A loop cysteine is the most distinctive residue of this site on a response regulator receiver protein from Cyanophyceae. The site also takes in a proline-containing loop and a helix bearing both nonpolar and charged side chains. All structures and binding effects described here come from computation, and none has been measured.

Target sequence: MASLPRLVLVVEDVMAEQKLMLALLQRSGYKAVGHGSAEAAWDWLGSYELPALVVADIGLPGESGLDLCRRIRAHPDWHDLPVVMCSCRDREADRFWAQKQGATDYLTKPYTPQQLLKVVQKYVT

Starting design, a minibinder of 89 residues: QTELEKRVEIYKLWLEVTKAKLKDFKKTGDIETYRTFKKYVKAFFAAYDDDEEDDDDDDDEEAREEAEEIREEFEELLEEGEAAAKARQ

This is the structural model for those sequences.
Amino acid sequence: MASLPRLVLVVEDVMAEQKLMLALLQRSGYKAVGHGSAEAAWDWLGSYELPALVVADIGLPGESGLDLCRRIRAHPDWHDLPVVMCSCRDREADRFWAQKQGATDYLTKPYTPQQLLKVVQKYVT
Amino acid sequence: QTELEKRVEIYKLWLEVTKAKLKDFKKTGDIETYRTFKKYVKAFFAAYDDDEEDDDDDDDEEAREEAEEIREEFEELLEEGEAAAKARQ
Repeated sequence: MASLPRLVLVVEDVMAEQKLMLALLQRSGYKAVGHGSAEAAWDWLGSYELPALVVADIGLPGESGLDLCRRIRAHPDWHDLPVVMCSCRDREADRFWAQKQGATDYLTKPYTPQQLLKVVQKYVT
Repeated sequence: QTELEKRVEIYKLWLEVTKAKLKDFKKTGDIETYRTFKKYVKAFFAAYDDDEEDDDDDDDEEAREEAEEIREEFEELLEEGEAAAKARQ
């Protein structure tokens, strides 16, 4: 399926953190859309053209970011969509668990602008 | 909108996120939340210093003054966090 070449979907329930990531991505020339829950992000994915990348917080209310990642991996058309997990947890075990759930990469909070862009550049042209 | 104005918008959001972390620490006393707060402050200063090295454009004095004011707010916020951490020892 075709995806928008520079669109990033941000899933983050804390509004200030969502706005910060959106502003950083937009300053760097990426289009970005934000949703506050895994459920809203899932509905959005089903209704619009796919983003080039999903960046999702693990600690979402209700369905977790890892649950969202697993659903994406199980979808017949979206299973290869890059998914970066974002979390305050920075131990090797946390990264390994995310990888086992199908995450493409892991971004620790807090991130610098350079750290965010470095991860995004791996998966968005 | 100028590059400096875009930068100030990001600094304001960064400050908002950092203030929220300090508020959470004051409420719960959770040491990991305090460590996260300090990481947000440290990351801001690093980004601010990098931005200052790359920008000598003085055309937007109001935005430059705002940026400096936000940096001062981060210094005050760090002092506030250290005082709150000491109060819990």

On the binder's first helix, Ile10, Leu13, Glu16 and Val17 lie along the target helix running from Ala16 to Arg27. Binder Trp14 rests on target Pro113, and binder Lys21 forms a salt bridge with target Glu17. On the second helix, Lys39 and Tyr40 meet target Pro110, and Lys39 also pairs with target Asp90. Each variant mutates the incumbent, the best binder so far, and is compared with it.

## Variant 1

I10Y with T36V is predicted to destabilize the complex. Binder Ile10 lies against target Ala23, Leu24 and Arg27, whereas tyrosine keeps Leu24 and turns toward Leu20 and Pro113. Binder Val36, like the threonine before it, only grazes target Cys88. New contacts elsewhere, including a hydrogen bond from binder Tyr40 to target Glu17, do not compensate, perhaps because the ring suits this spot poorly. The starting design remains the incumbent.

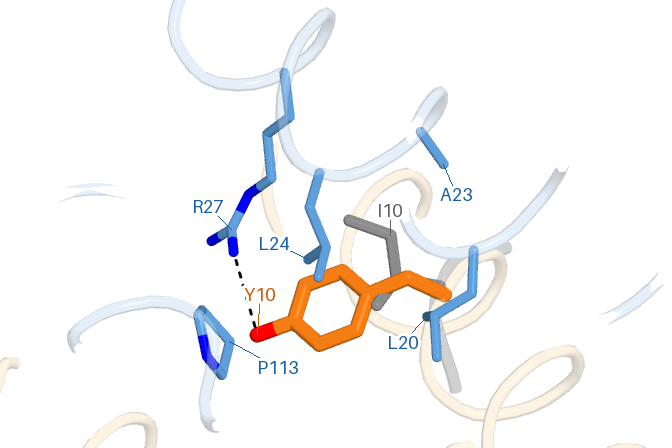
I10Y beside target Leu20, Ala23, Leu24, Arg27 and Pro113, with the old side chain gray, the new one orange and target residues blue. Each close-up shows one of several predicted models, with close polar atoms joined by dashes; the description keeps to bonds found in a majority of the models.

## Variant 2

Together, T36I and A47N are predicted to stabilize the complex. Both turn marginal contacts on the binder's second helix into packing, Ile36 against target Cys88 and Asn47 against target Pro113. Binder Ala43 also settles onto target Pro110. The longer side chains probably close small gaps, with nonpolar isoleucine a natural partner for cysteine, although their contributions cannot be separated. Both mutations are carried forward.

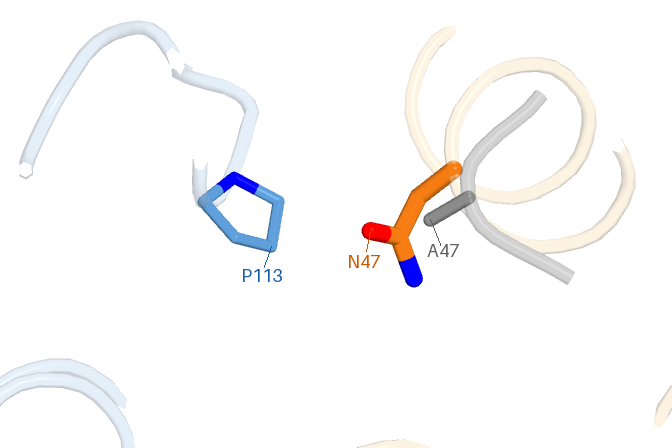
A47N next to target Pro113.

## Variant 3

The combination of K6E, I10M and Y40H is predicted to destabilize the complex greatly. No reliable binding arrangement emerges, so the new contacts cannot be read. In the incumbent, binder Lys6 skims target Arg27, Ile10 sits on the target helix, and Tyr40 covers target Pro110. Flexible methionine and the smaller, more polar histidine may weaken both patches at once. The variant is discarded.

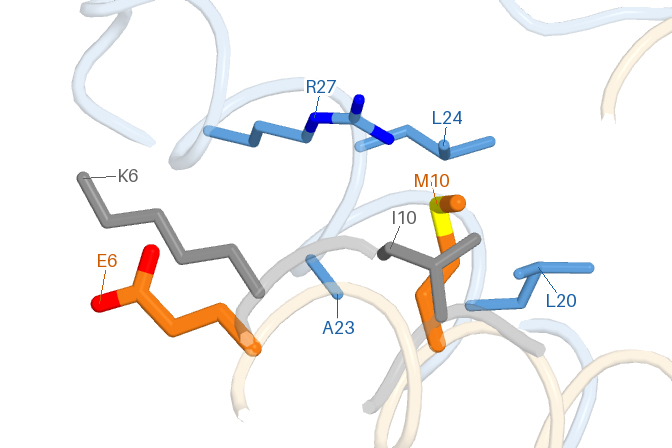
I10M and K6E with target Leu20, Ala23, Leu24 and Arg27.

## Variant 4

K6S and L13A give a predicted destabilization. Binder Ser6 loses the lysine's faint contact with target Arg27. Binder Ala13 still meets target Lys19 and Leu20, but a methyl group presumably buries less of them than leucine does. Binder Trp14 gains target Leu20, while binder Ala43 leaves target Pro110. The incumbent stands.

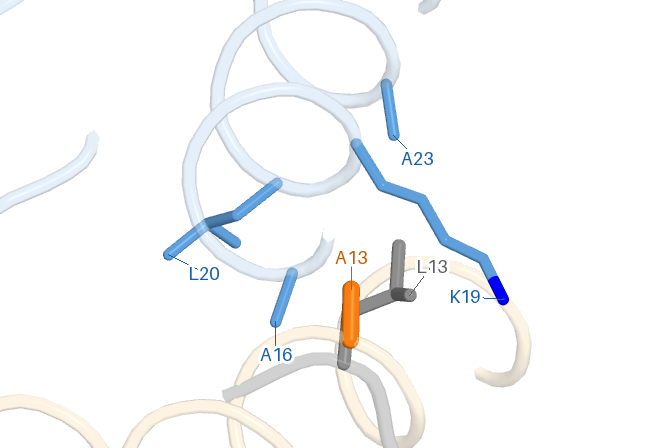
L13A facing target Ala16, Lys19, Leu20 and Ala23.

## Variant 5

With I10L and E16F, the complex is predicted to be far less stable. Binder Leu10 retains target Ala23 and Leu24 but loses Arg27, and binder Phe16 finds only target Ala16, as glutamate did. Binder Ala43 again loses target Pro110. Leucine branches farther from the backbone than isoleucine and may fit differently, while the phenyl ring may be left largely exposed. Neither mutation is kept.

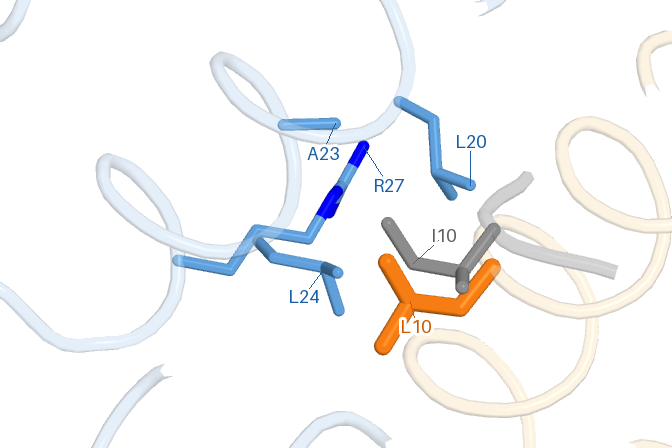
I10L with target Leu20, Ala23, Leu24 and Arg27.

## Variant 6

I10L, Y40W and N47E together are predicted to destabilize the complex sharply. Binder Leu10 now holds target Leu24 and Arg27 but not Ala23. Binder Trp40 extends from target Pro110 to Leu20 and Tyr111, and binder Glu47 adds a salt bridge to target Arg27 while staying on Pro113. These gains do not explain the outcome, though the bulky indole may disturb the fit, since binder Ala43 lifts off target Pro110. The incumbent is unchanged.

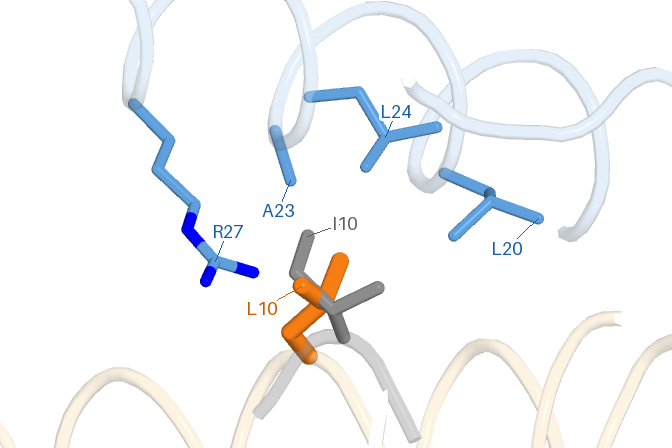
I10L in this variant, among target Leu20, Ala23, Leu24 and Arg27.

## Variant 7

For L13E with E16R, the prediction is a large destabilization. Neither new side chain keeps a stable contact with the target, and the binder shifts. Binder Ile10 leaves target Leu24, Trp14 moves from target Pro113 to Pro110, and Lys6 approaches the like-charged target Lys19. Putting a charge where leucine covered target Leu20 is a plausible cause, although the arginine may contribute. Both are dropped.

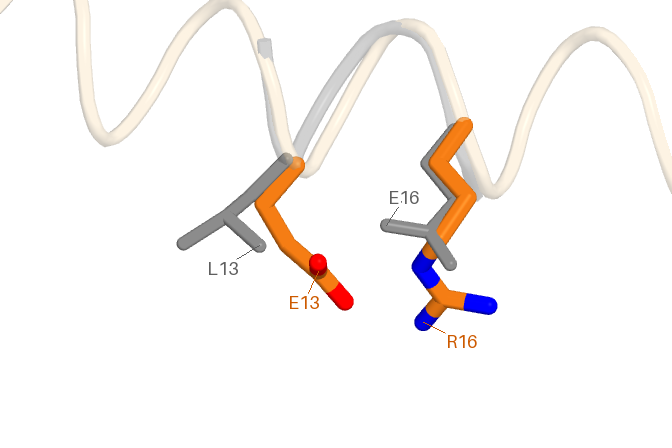
L13E and E16R, with the old binder laid onto the new pose and no target residue near enough to draw.

## Variant 8

L13D paired with K39R is predicted to destabilize the complex severely. Binder Asp13 forms a salt bridge with target Lys19 and still touches Leu20. Binder Arg39 stays on target Pro110 but lacks the lysine's salt bridge to Asp90. The new ion pair probably cannot repay the loss of leucine's nonpolar surface, and aspartate is also a poor helix former. The incumbent is retained.

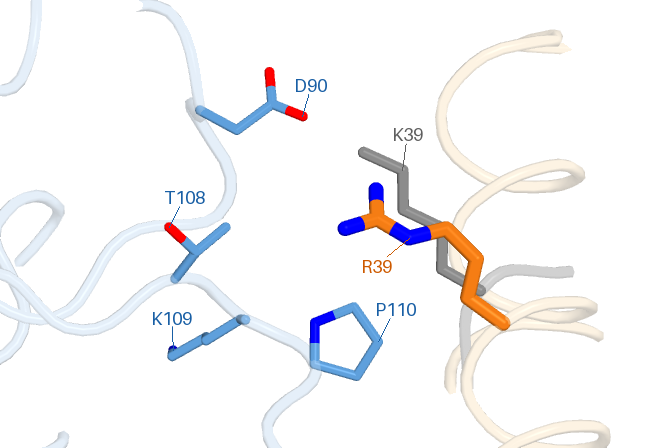
K39R near target Asp90, Thr108, Lys109 and Pro110.

## Variant 9

Predicted stability rises with K6L and A43V. Binder Leu6 packs against target Arg27, which lysine hardly reached, and binder Val43 spans target Pro110 and Thr112, where alanine met only the proline. Leucine can lie along the arginine's hydrocarbon stem without charge repulsion, and valine probably fills space beside the loop. Either or both may be responsible, and this variant becomes the incumbent.

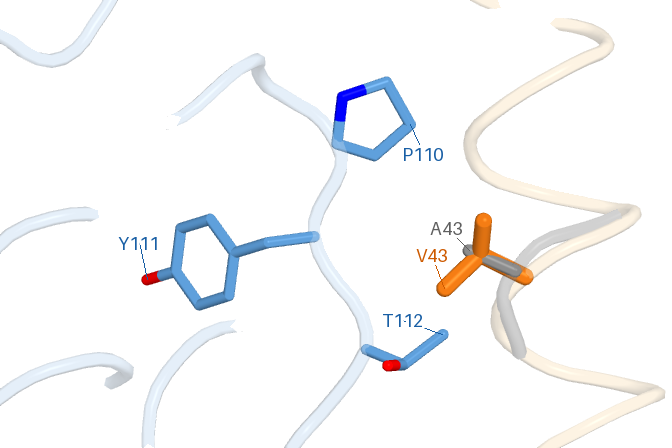
A43V against target Pro110, Tyr111 and Thr112.

## Variant 10

K21H, I36F and V43I are jointly predicted to destabilize the complex. Binder His21 only brushes target Glu17, giving up the lysine's salt bridge. Binder Phe36 adds target Pro110 to its Cys88 contact, and Ile43 meets the same target residues as valine. The lost ion pair is a likely cost, though the larger side chains may also crowd the loops. None is adopted.

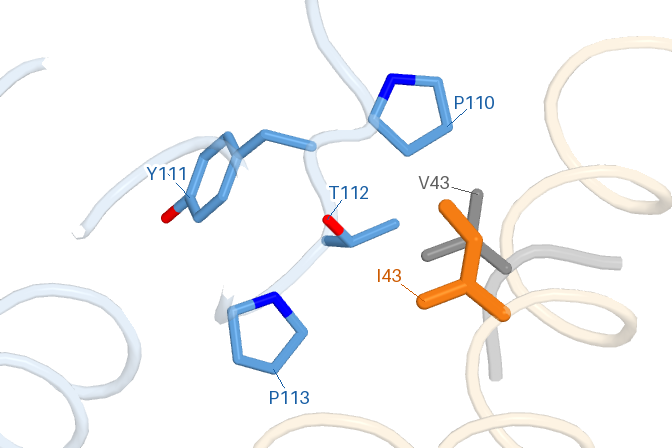
V43I with target Pro110, Tyr111, Thr112 and Pro113.

## Variant 11

K39E with D50E leaves predicted stability about the same. Binder Glu39 remains on target Pro110 but loses the salt bridge to Asp90, while binder Glu50 forms a hydrogen bond with target Gln114, which aspartate scarcely touched. Either the two effects offset each other or the salt bridge contributes little. The incumbent keeps Lys39 and Asp50.

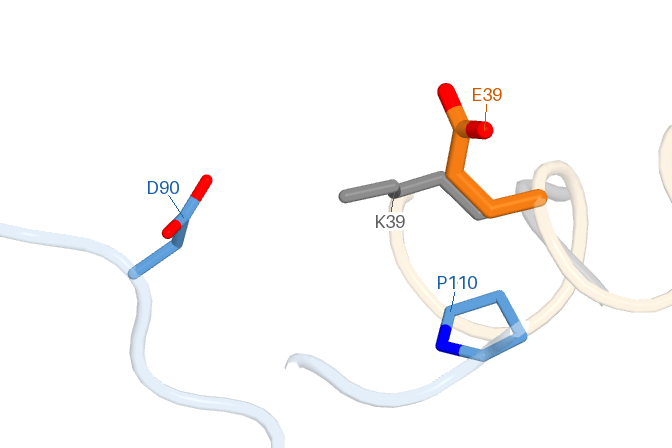
K39E with target Asp90 and Pro110.

## Variant 12

The set E9V, V17A and A20H is predicted to stabilize the complex. Binder His20 reaches target Val14, a new contact, while position 9 has no lasting partner before or after. Binder Ala17 keeps target Glu17 but releases Ala16, as does binder Glu16. Binder Tyr40 now packs against target Glu17, and binder Lys21 moves near the like-charged target Lys109. A smaller residue at position 17 may let its neighbors settle closer, but no mutation is isolated. All three pass into the new incumbent.

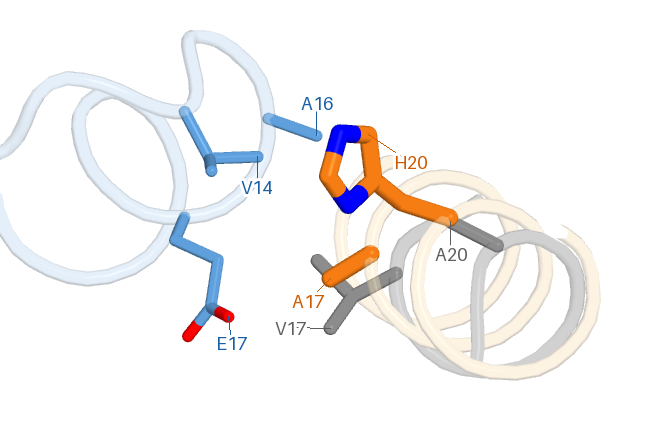
V17A and A20H alongside target Val14, Ala16 and Glu17.

## Variant 13

E16Q and I36L are predicted to be roughly neutral. Binder Gln16 grazes target Ala16 just as glutamate does, and binder Leu36 takes over isoleucine's packing on target Cys88. This suggests that position 16 needs no charge and that either aliphatic isomer serves at position 36. The incumbent stays.

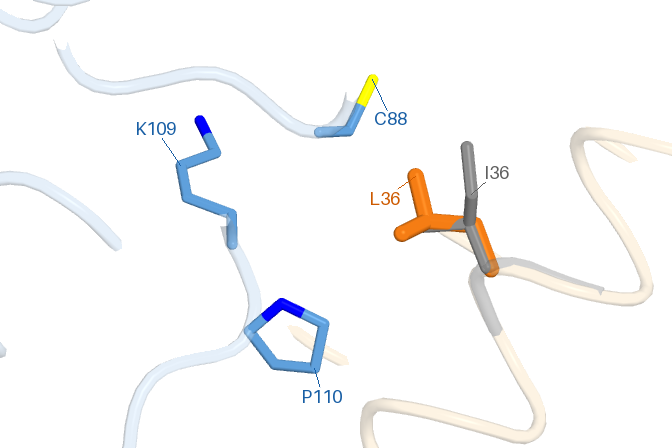
I36L beside target Cys88, Lys109 and Pro110.

## Variant 14

Y11I combined with E16D is predicted to destabilize the complex. Binder position 11 has no regular target contact in either form, and position 16 remains marginal against target Ala16. Farther away, binder Asn47 loses target Pro113. The local contacts offer no explanation, but the mutations may alter the helix or its packing within the binder. They are not retained.

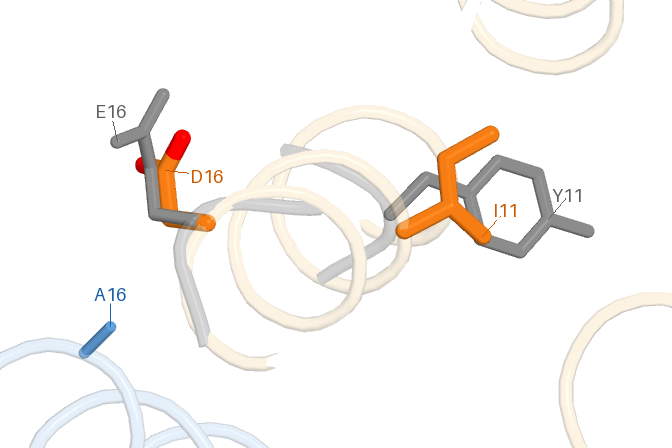
E16D and Y11I, with target Ala16.

## Variant 15

A drop in predicted stability follows R7E, L13A and K39A. Binder Glu7 just reaches target Arg27, where arginine had no steady partner. Binder Ala13 stays on target Lys19 and Leu20, and Ala39 keeps target Pro110 without the Asp90 salt bridge. Binder Ile10 and Ala17 regain target Ala23 and Ala16, respectively. As in variant 4, reduced nonpolar bulk at position 13 is a plausible cost. The incumbent holds.

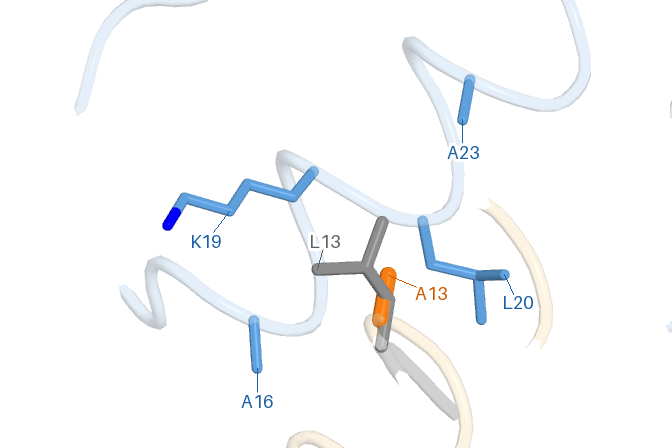
L13A in this variant, opposite target Ala16, Lys19, Leu20 and Ala23.

## Variant 16

L6Q with I10W is predicted to destabilize the complex strongly. Binder Gln6 barely maintains the leucine's contact with target Arg27. Binder Trp10 keeps target Leu24 but trades Arg27 for Leu20 and Pro113, much as tyrosine did. Binder Trp14 moves from target Pro113 to Pro110, suggesting that the new ring displaces it. The variant is rejected.

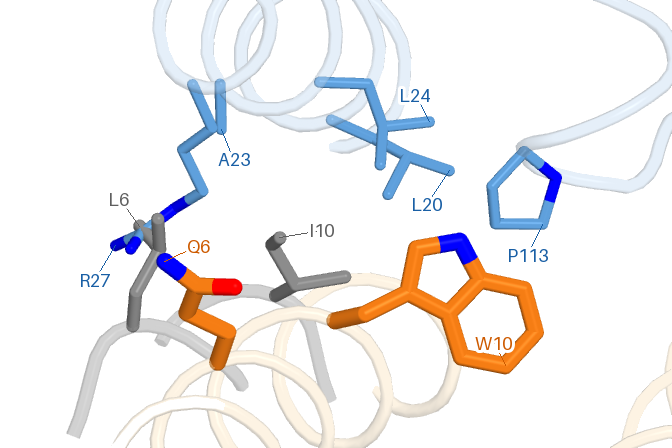
I10W and L6Q with target Leu20, Ala23, Leu24, Arg27 and Pro113.

## What the predictions favor

The best design is variant 12, which carries K6L, E9V, V17A, A20H, T36I, A43V and A47N. Its interface is modelled with confidence, and its complex is predicted to be far more stable than the starting one.

Final sequence: QTELELRVVIYKLWLEATKHKLKDFKKTGDIETYRIFKKYVKVFFANYDDDEEDDDDDDDEEAREEAEEIREEFEELLEEGEAAAKARQ

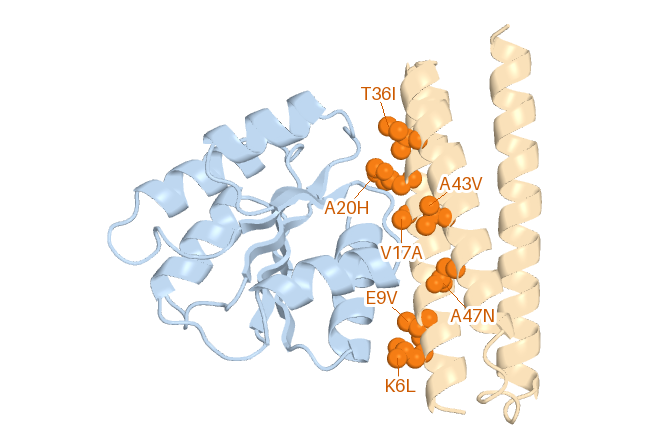
The whole final complex, with the target pale blue, the binder pale orange and side chains that differ from the start as orange spheres.

Along the target helix, the predictions favor aliphatic binder residues: Leu6 on Arg27, Ile10 on Leu24 and Arg27, and Leu13 on Lys19 and Leu20. Binder Trp14, never mutated, covers target Leu20 and Pro113. Around target Glu17, the favored arrangement is a small Ala17, Lys21 for a salt bridge and Tyr40 for a hydrogen bond and packing on Pro110, with His20 reaching target Val14.

Across the target's loops and the adjoining helix, moderately sized binder residues are favored: isoleucine or leucine at position 36 for Cys88, Val43 for Pro110 and Thr112, and Asn47 for Pro113. The salt bridge from binder Lys39 to target Asp90 appears replaceable.

Because mutations always come in groups, these preferences are inferences. The clearest things to avoid are replacing binder Ile10, even with leucine, and putting alanine or an acidic residue at position 13. Every such variant is predicted to destabilize the complex, even when it gains a salt bridge.